# Reshaping a minibinder against a Bacillota ATPase

Our starting design was a helical minibinder of 66 residues, and the predictions could not settle on how it sat against its target. That target was an ATPase from Bacillota, possibly a single domain of the protein.

The target sequence: MIYKNITFKADPFSYDLEFDDRITLVGGDSGTGKTVLYEMLEDLRLTNEYKAIKLFNYKSDNFSESIEQCRDSFIVVDNADNLINDEIRRFINFEPSNQYMLFLRNCDGLNVSDKSFKVLKFGNNRITLEEEL

The starting binder: QMSLVEQLAEALNAGDVEAARELFDELQEEYEREAARSGDPGRVRRRKYMIKLFQIRLRELERAQQ

Computed backbone of the complex, before any changes:
Amino acid sequence: MIYKNITFKADPFSYDLEFDDRITLVGGDSGTGKTVLYEMLEDLRLTNEYKAIKLFNYKSDNFSESIEQCRDSFIVVDNADNLINDEIRRFINFEPSNQYMLFLRNCDGLNVSDKSFKVLKFGNNRITLEEEL
Amino acid sequence: QMSLVEQLAEALNAGDVEAARELFDELQEEYEREAARSGDPGRVRRRKYMIKLFQIRLRELERAQQ
Repeated sequence: MIYKNITFKADPFSYDLEFDDRITLVGGDSGTGKTVLYEMLEDLRLTNEYKAIKLFNYKSDNFSESIEQCRDSFIVVDNADNLINDEIRRFINFEPSNQYMLFLRNCDGLNVSDKSFKVLKFGNNRITLEEEL
Repeated sequence: QMSLVEQLAEALNAGDVEAARELFDELQEEYEREAARSGDPGRVRRRKYMIKLFQIRLRELERAQQ
């Protein structure tokens, strides 16, 4: 795994994101919290500590080619239901050097465990990833 | 004396939905004025994120009170 934990401050809030699987699916019905996290990670990857973060969304040119070239990377895909296809699912499943945080609803075709399913939790200005169950 | 941000955080932590809504509206007005006259895009961007996160907390609290 690239990052067991991602921790940063966005005063007065703090993020403490813990990952328990190489593939993490961030579910739930709210898009606003996921969008804010995506944008914060765009800033965070500019630091030396988190330079392995790579981000993809609907604006990404050549998404399939770009993601398949990634190695030793922490890969974030926003609106992943609309972006990933069976070729990309196979790459995600079988390229072991990468770690994934996917904002999606449909896990079909992904090699996931109960540890993969997370939701964003907001409490006392601390934002965490918690098991969906 | 607590800042507006600190007052809002305390109201949300206490579950005081009506106080939190009033404080959120004040905070949002303050940052809209700042954004309109801004010379520092990075500061405006960070404050925009803060407003969005407070809005998420307020919506969750309001939903729980229904």

Every structure and every change in binding here was computed, and none was measured. Each variant was built on the best design so far, which we will call the baseline, and compared with it.

## R45→K

A conservative substitution in the binder's third helix, R45→K, left predicted binding about as it was. Lysine kept the positive charge of arginine, which may be why it was tolerated. Neither version had a reliable placement, and we kept the baseline.

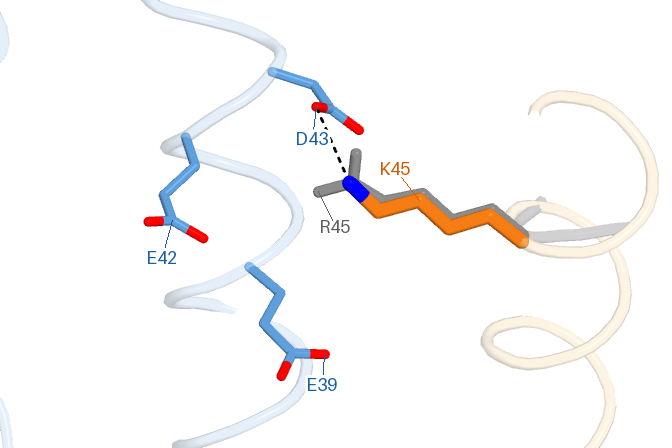
R45→K, with the old side chain in gray, the new one in orange, and target E39, E42 and D43 in blue. Each close-up shows one of several predicted models, with close polar atoms joined by dashes; the text follows the consensus of the predictions, so the two can differ.

## R45→E + Y49→S

R45→E + Y49→S likely disfavored complex formation, according to the prediction. The pair reversed a charge and removed an aromatic ring on helix 3. With no dependable contacts to inspect, we could blame neither substitution alone, and both were dropped.

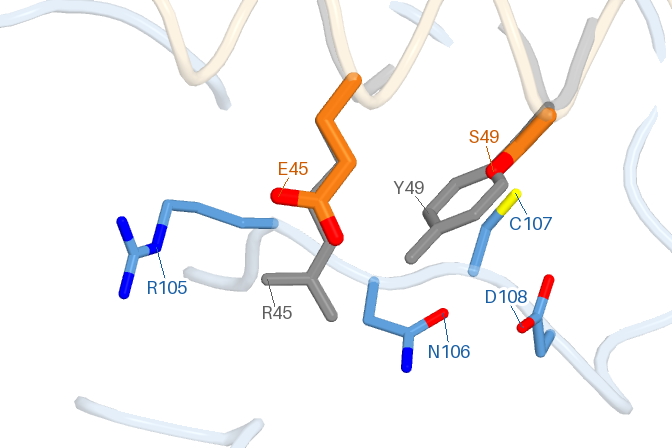
R45→E + Y49→S, with the old binder laid onto the new pose beside target R105, N106, C107 and D108.

## R45→K + L53→Y

When R45→K + L53→Y was applied, predicted binding went down. Lysine alone had changed little, so suspicion fell on the bulkier, more polar tyrosine at binder position 53. The placement remained uncertain, and the baseline stood.

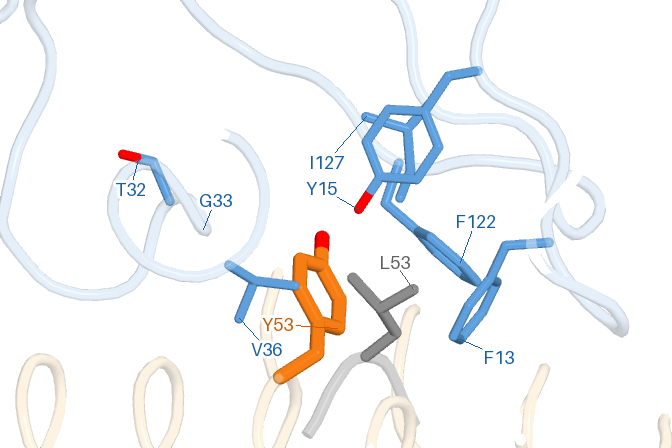
L53→Y among target F13, Y15, V36, F122 and I127.

## V5→G

For modelled binding, V5→G was detrimental. Glycine removed a small hydrophobic side chain from helix 1 and may also have loosened the helix, though there was no trustworthy pose to check either idea against. Valine stayed.

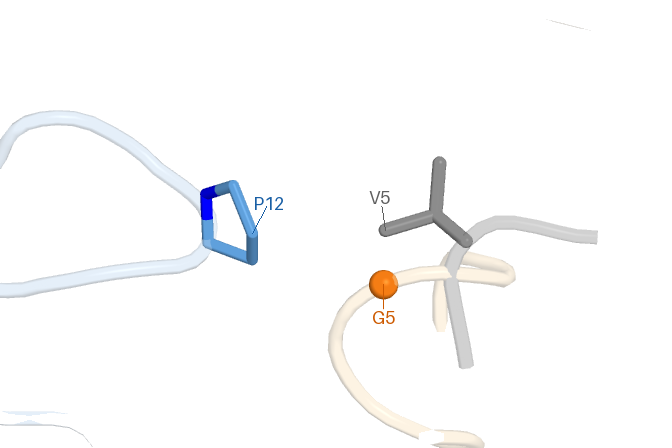
V5→G beside target P12.

## A9→V + Y49→E

A pair spanning helices 1 and 3, A9→V + Y49→E, left computed binding roughly unchanged. This variant did adopt a definite pose. Binder V9 rested on target P12, while binder E49 lay against target M40 and close to the like charge of target E39. Repulsion may have offset the packing, and neither substitution was carried forward.

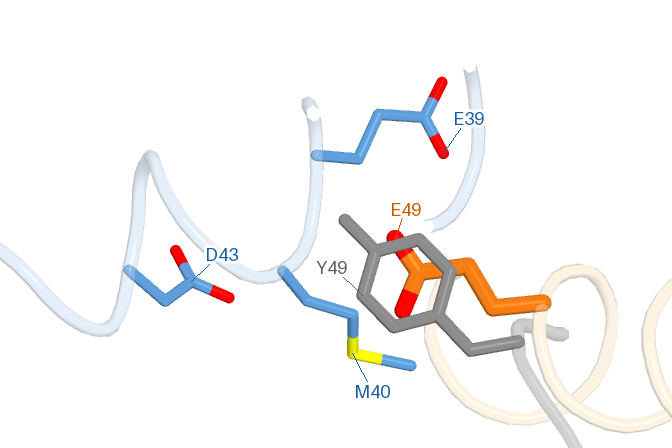
Y49→E with target E39, M40 and D43.

## N13→H + I56→L

N13→H + I56→L was predicted to disfavor the complex. It put a ring in place of an amide on helix 1 and moved a hydrophobic branch point on helix 3. No reliable contacts explained the loss, and we stayed with the starting design.

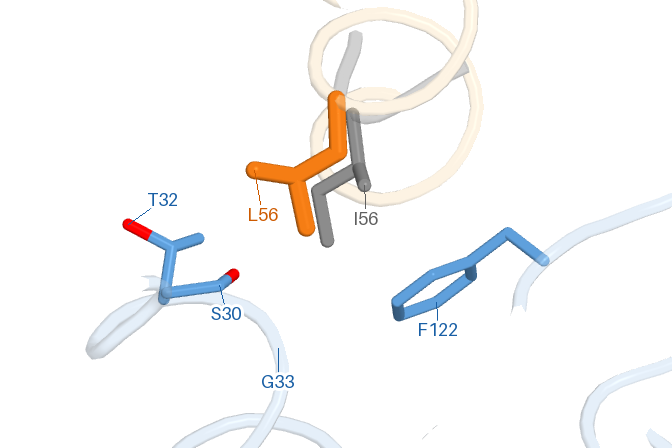
I56→L near target S30, T32, G33 and F122.

## R45→W

With R45→W in the binder, expected binding fell. The binder again lacked a settled position, but since lysine had been tolerated here, either the lost charge or the bulk of tryptophan was a plausible cause. Arginine remained.

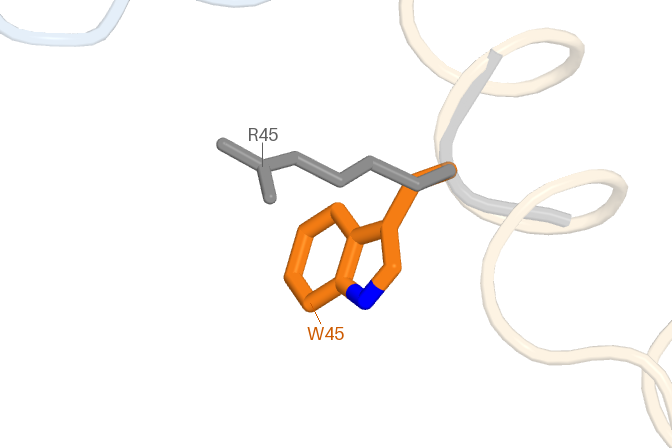
R45→W, with the old binder laid onto the new pose and no target residue close enough to draw.

## R59→K

For predicted binding, R59→K was about neutral. One long, positive side chain replaced another late in helix 3, the placement stayed unresolved, and the baseline did not change.

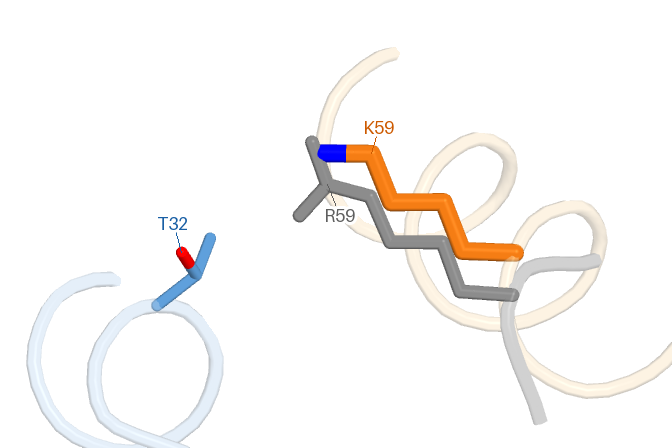
R59→K with target T32.

## V5→F

An enlargement on helix 1, V5→F, weakened modelled binding. We had no firm contacts to explain it. Both glycine and phenylalanine had now fared worse than valine, suggesting that this position suited a modestly sized side chain, and V5 was retained.

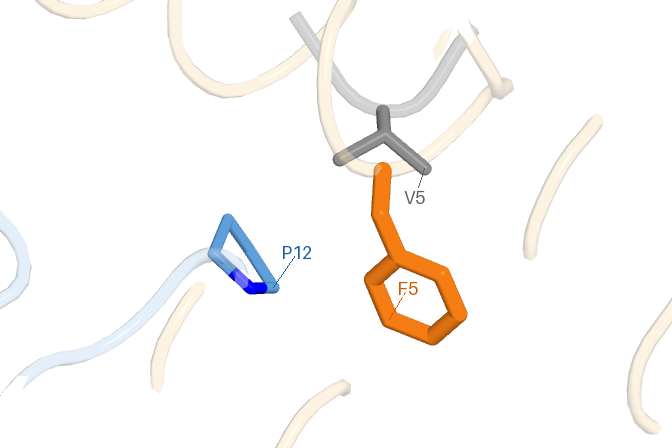
V5→F next to target P12.

## R45→N

R45→N likely worked against complex formation in the model, and was set aside. Although the pose was still undetermined, the series was informative. Small asparagine and large tryptophan had both lost ground while lysine had not, which pointed to positive charge more than size.

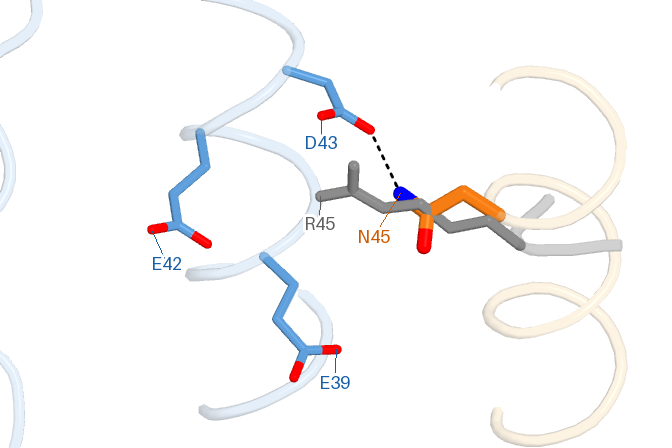
R45→N with target E39, E42 and D43.

## G42→R + Y49→L

Once G42→R + Y49→L was applied, predicted binding rose sharply, and the binder took up a well-defined pose. Its L49, on helix 3, nestled against V36, E39 and M40 in a helical stretch of the target. Binder R42 made no consistent contact.

Leucine plausibly suited the nonpolar valine and methionine without bringing a negative charge beside target E39, as glutamate had, and it offered more packing surface than serine. Replacing glycine may also have steadied helix 3, however, so we could not divide the credit. Both substitutions entered the new baseline.

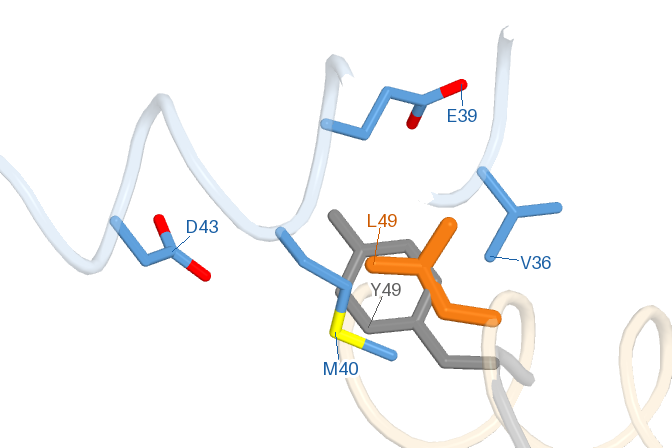
Y49→L among target V36, E39, M40 and D43.

## I56→M

For computed binding, I56→M was harmful. Binder I56 had leaned on target F122, and methionine kept that contact while reaching target T32 and G33. Elsewhere, binder M50 shifted from target P12 to A10 and F13, binder L53 lost target I127, and binder R57 lost target F122. The longer, more flexible chain seemed to gain its reach at the expense of its neighbors, and isoleucine stayed.

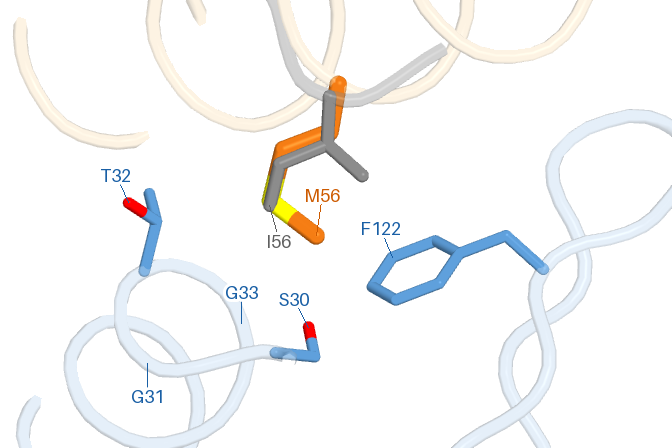
I56→M with target T32, G33 and F122.

## R57→H

A shortening on helix 3, R57→H, weakened predicted binding. Arginine had lain against target F122 and N124 and donated a hydrogen bond to the N124 backbone. Histidine only grazed target N124 and N125, probably because it lacked the reach. We kept R57.

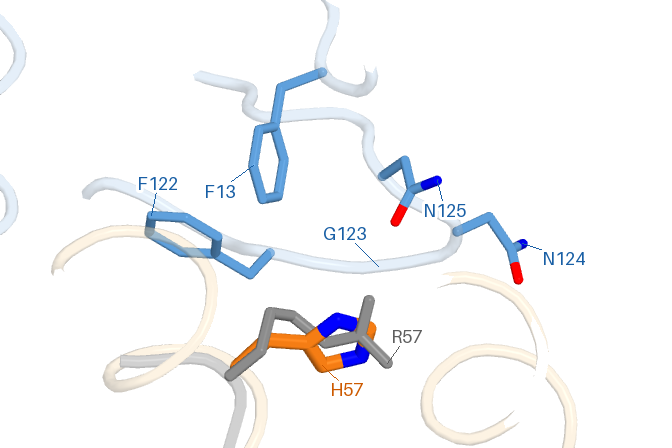
R57→H near target F13, F122, N124 and N125.

## F54→I

F54→I was predicted to favor complex formation. Both side chains sat on P12 and F13 in a target loop, so the differences appeared elsewhere. On binder helix 1, the A9 backbone gained a hydrogen bond to target N125, L12 met target F13, and N13 bonded to the backbone of target N125. Binder M50 lost its contact with target P12.

The smaller isoleucine may have let helix 1 settle closer while preserving the hydrophobic packing. It joined the baseline.

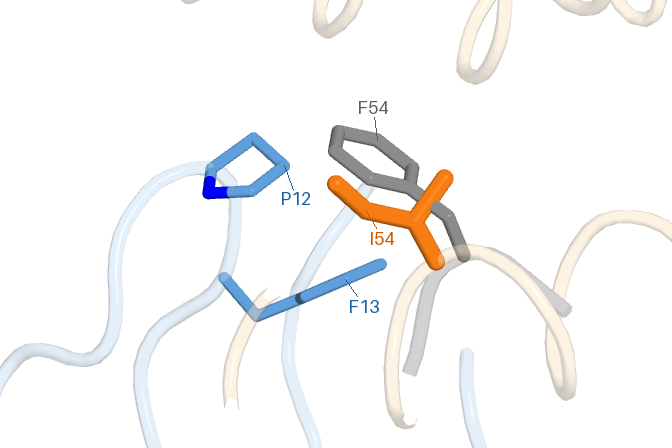
F54→I beside target P12 and F13.

## M50→S

When M50→S was introduced, modelled binding went up. Methionine had pressed against target D11, whereas serine formed a hydrogen bond to that residue's backbone. Binder R42 and R46 also gained salt bridges to target D43, although binder L53 lost touch with target F122.

A small hydroxyl group probably suited this loop backbone better than a long nonpolar chain, and may have let the arginines approach their acidic partner. Serine was carried forward.

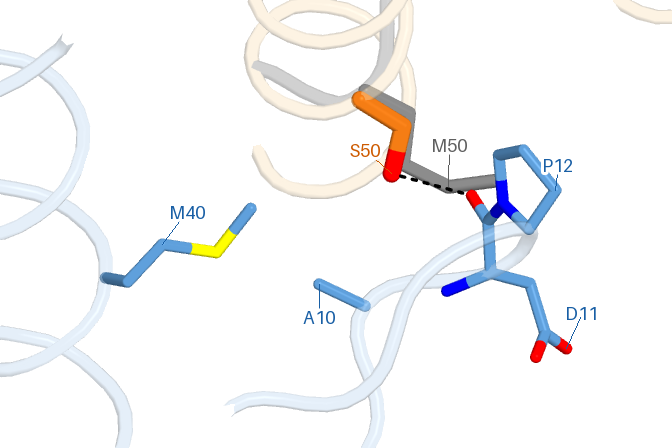
M50→S with target A10, D11, P12 and M40.

## K52→E + R57→L

For predicted binding, K52→E + R57→L was severely detrimental. Binder K52 had rested on target V36, but glutamate lost that contact and sat near the negative charge of target E39. Binder L57 still touched target F13 and F122, as R57 did in this baseline. Farther away, binder A9 lost its hydrogen bond to target N125, binder L49 left target V36, and binder L53 left target Y15.

Charge repulsion was a plausible cause, but neither substitution was tested alone. Both were discarded.

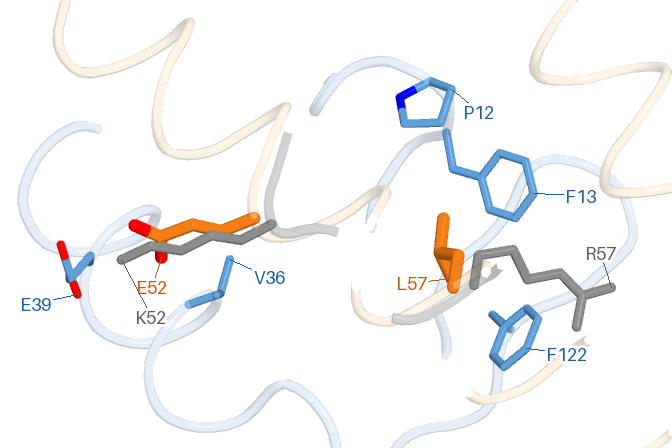
K52→E + R57→L among target P12, F13, V36, E39 and F122.

## G42→R + Y49→L + M50→S + F54→I

The best design overall carried these four substitutions. Its predicted binding was far better than that of the start, and its interface was modelled with confidence.

Its sequence: QMSLVEQLAEALNAGDVEAARELFDELQEEYEREAARSGDPRRVRRRKLSIKLIQIRLRELERAQQ

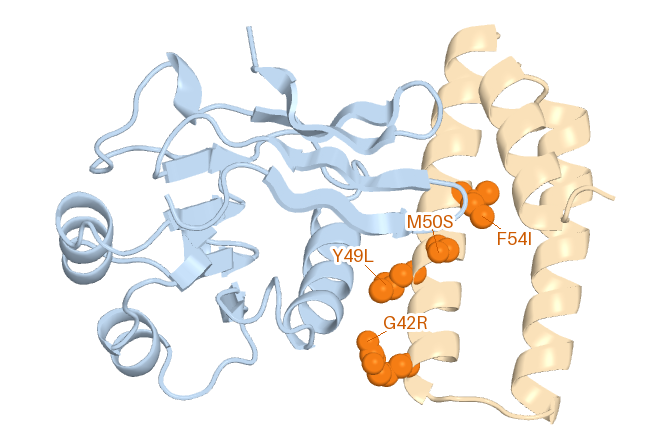
The whole final complex, with the target in pale blue, the binder in pale orange, and the side chains that differ from the start as orange spheres.

## What the target asked of a binder

So what should we take away? The predictions favored an interface carried by helix 3, with branched aliphatic side chains at its center. Binder L49 covered target V36, E39 and M40, and binder L53 lay among target F13, Y15, V36 and I127. Binder I54 met target P12 and F13, and binder I56 met target F122. Helix 1 added support, with V5 on target D11 and P12, L12 on target F13, N13 on target N124, and the A9 backbone bonded to target N125.

Around that center, the predictions favored positive charge facing the target's acidic helix. Binder R42 and R46 paired with target D43, and binder R45 paired with target E42, consistent with the earlier preference for a basic residue there. They also favored a small hydrogen-bonding side chain at binder position 50, and long basic ones at 52 and 57.

The changes they disfavored were losing the charge at binder position 45, glycine or phenylalanine at 5, methionine at 56 and histidine at 57. On the less direct evidence of paired substitutions, they also argued against tyrosine at 53 and against acidic side chains beside target E39.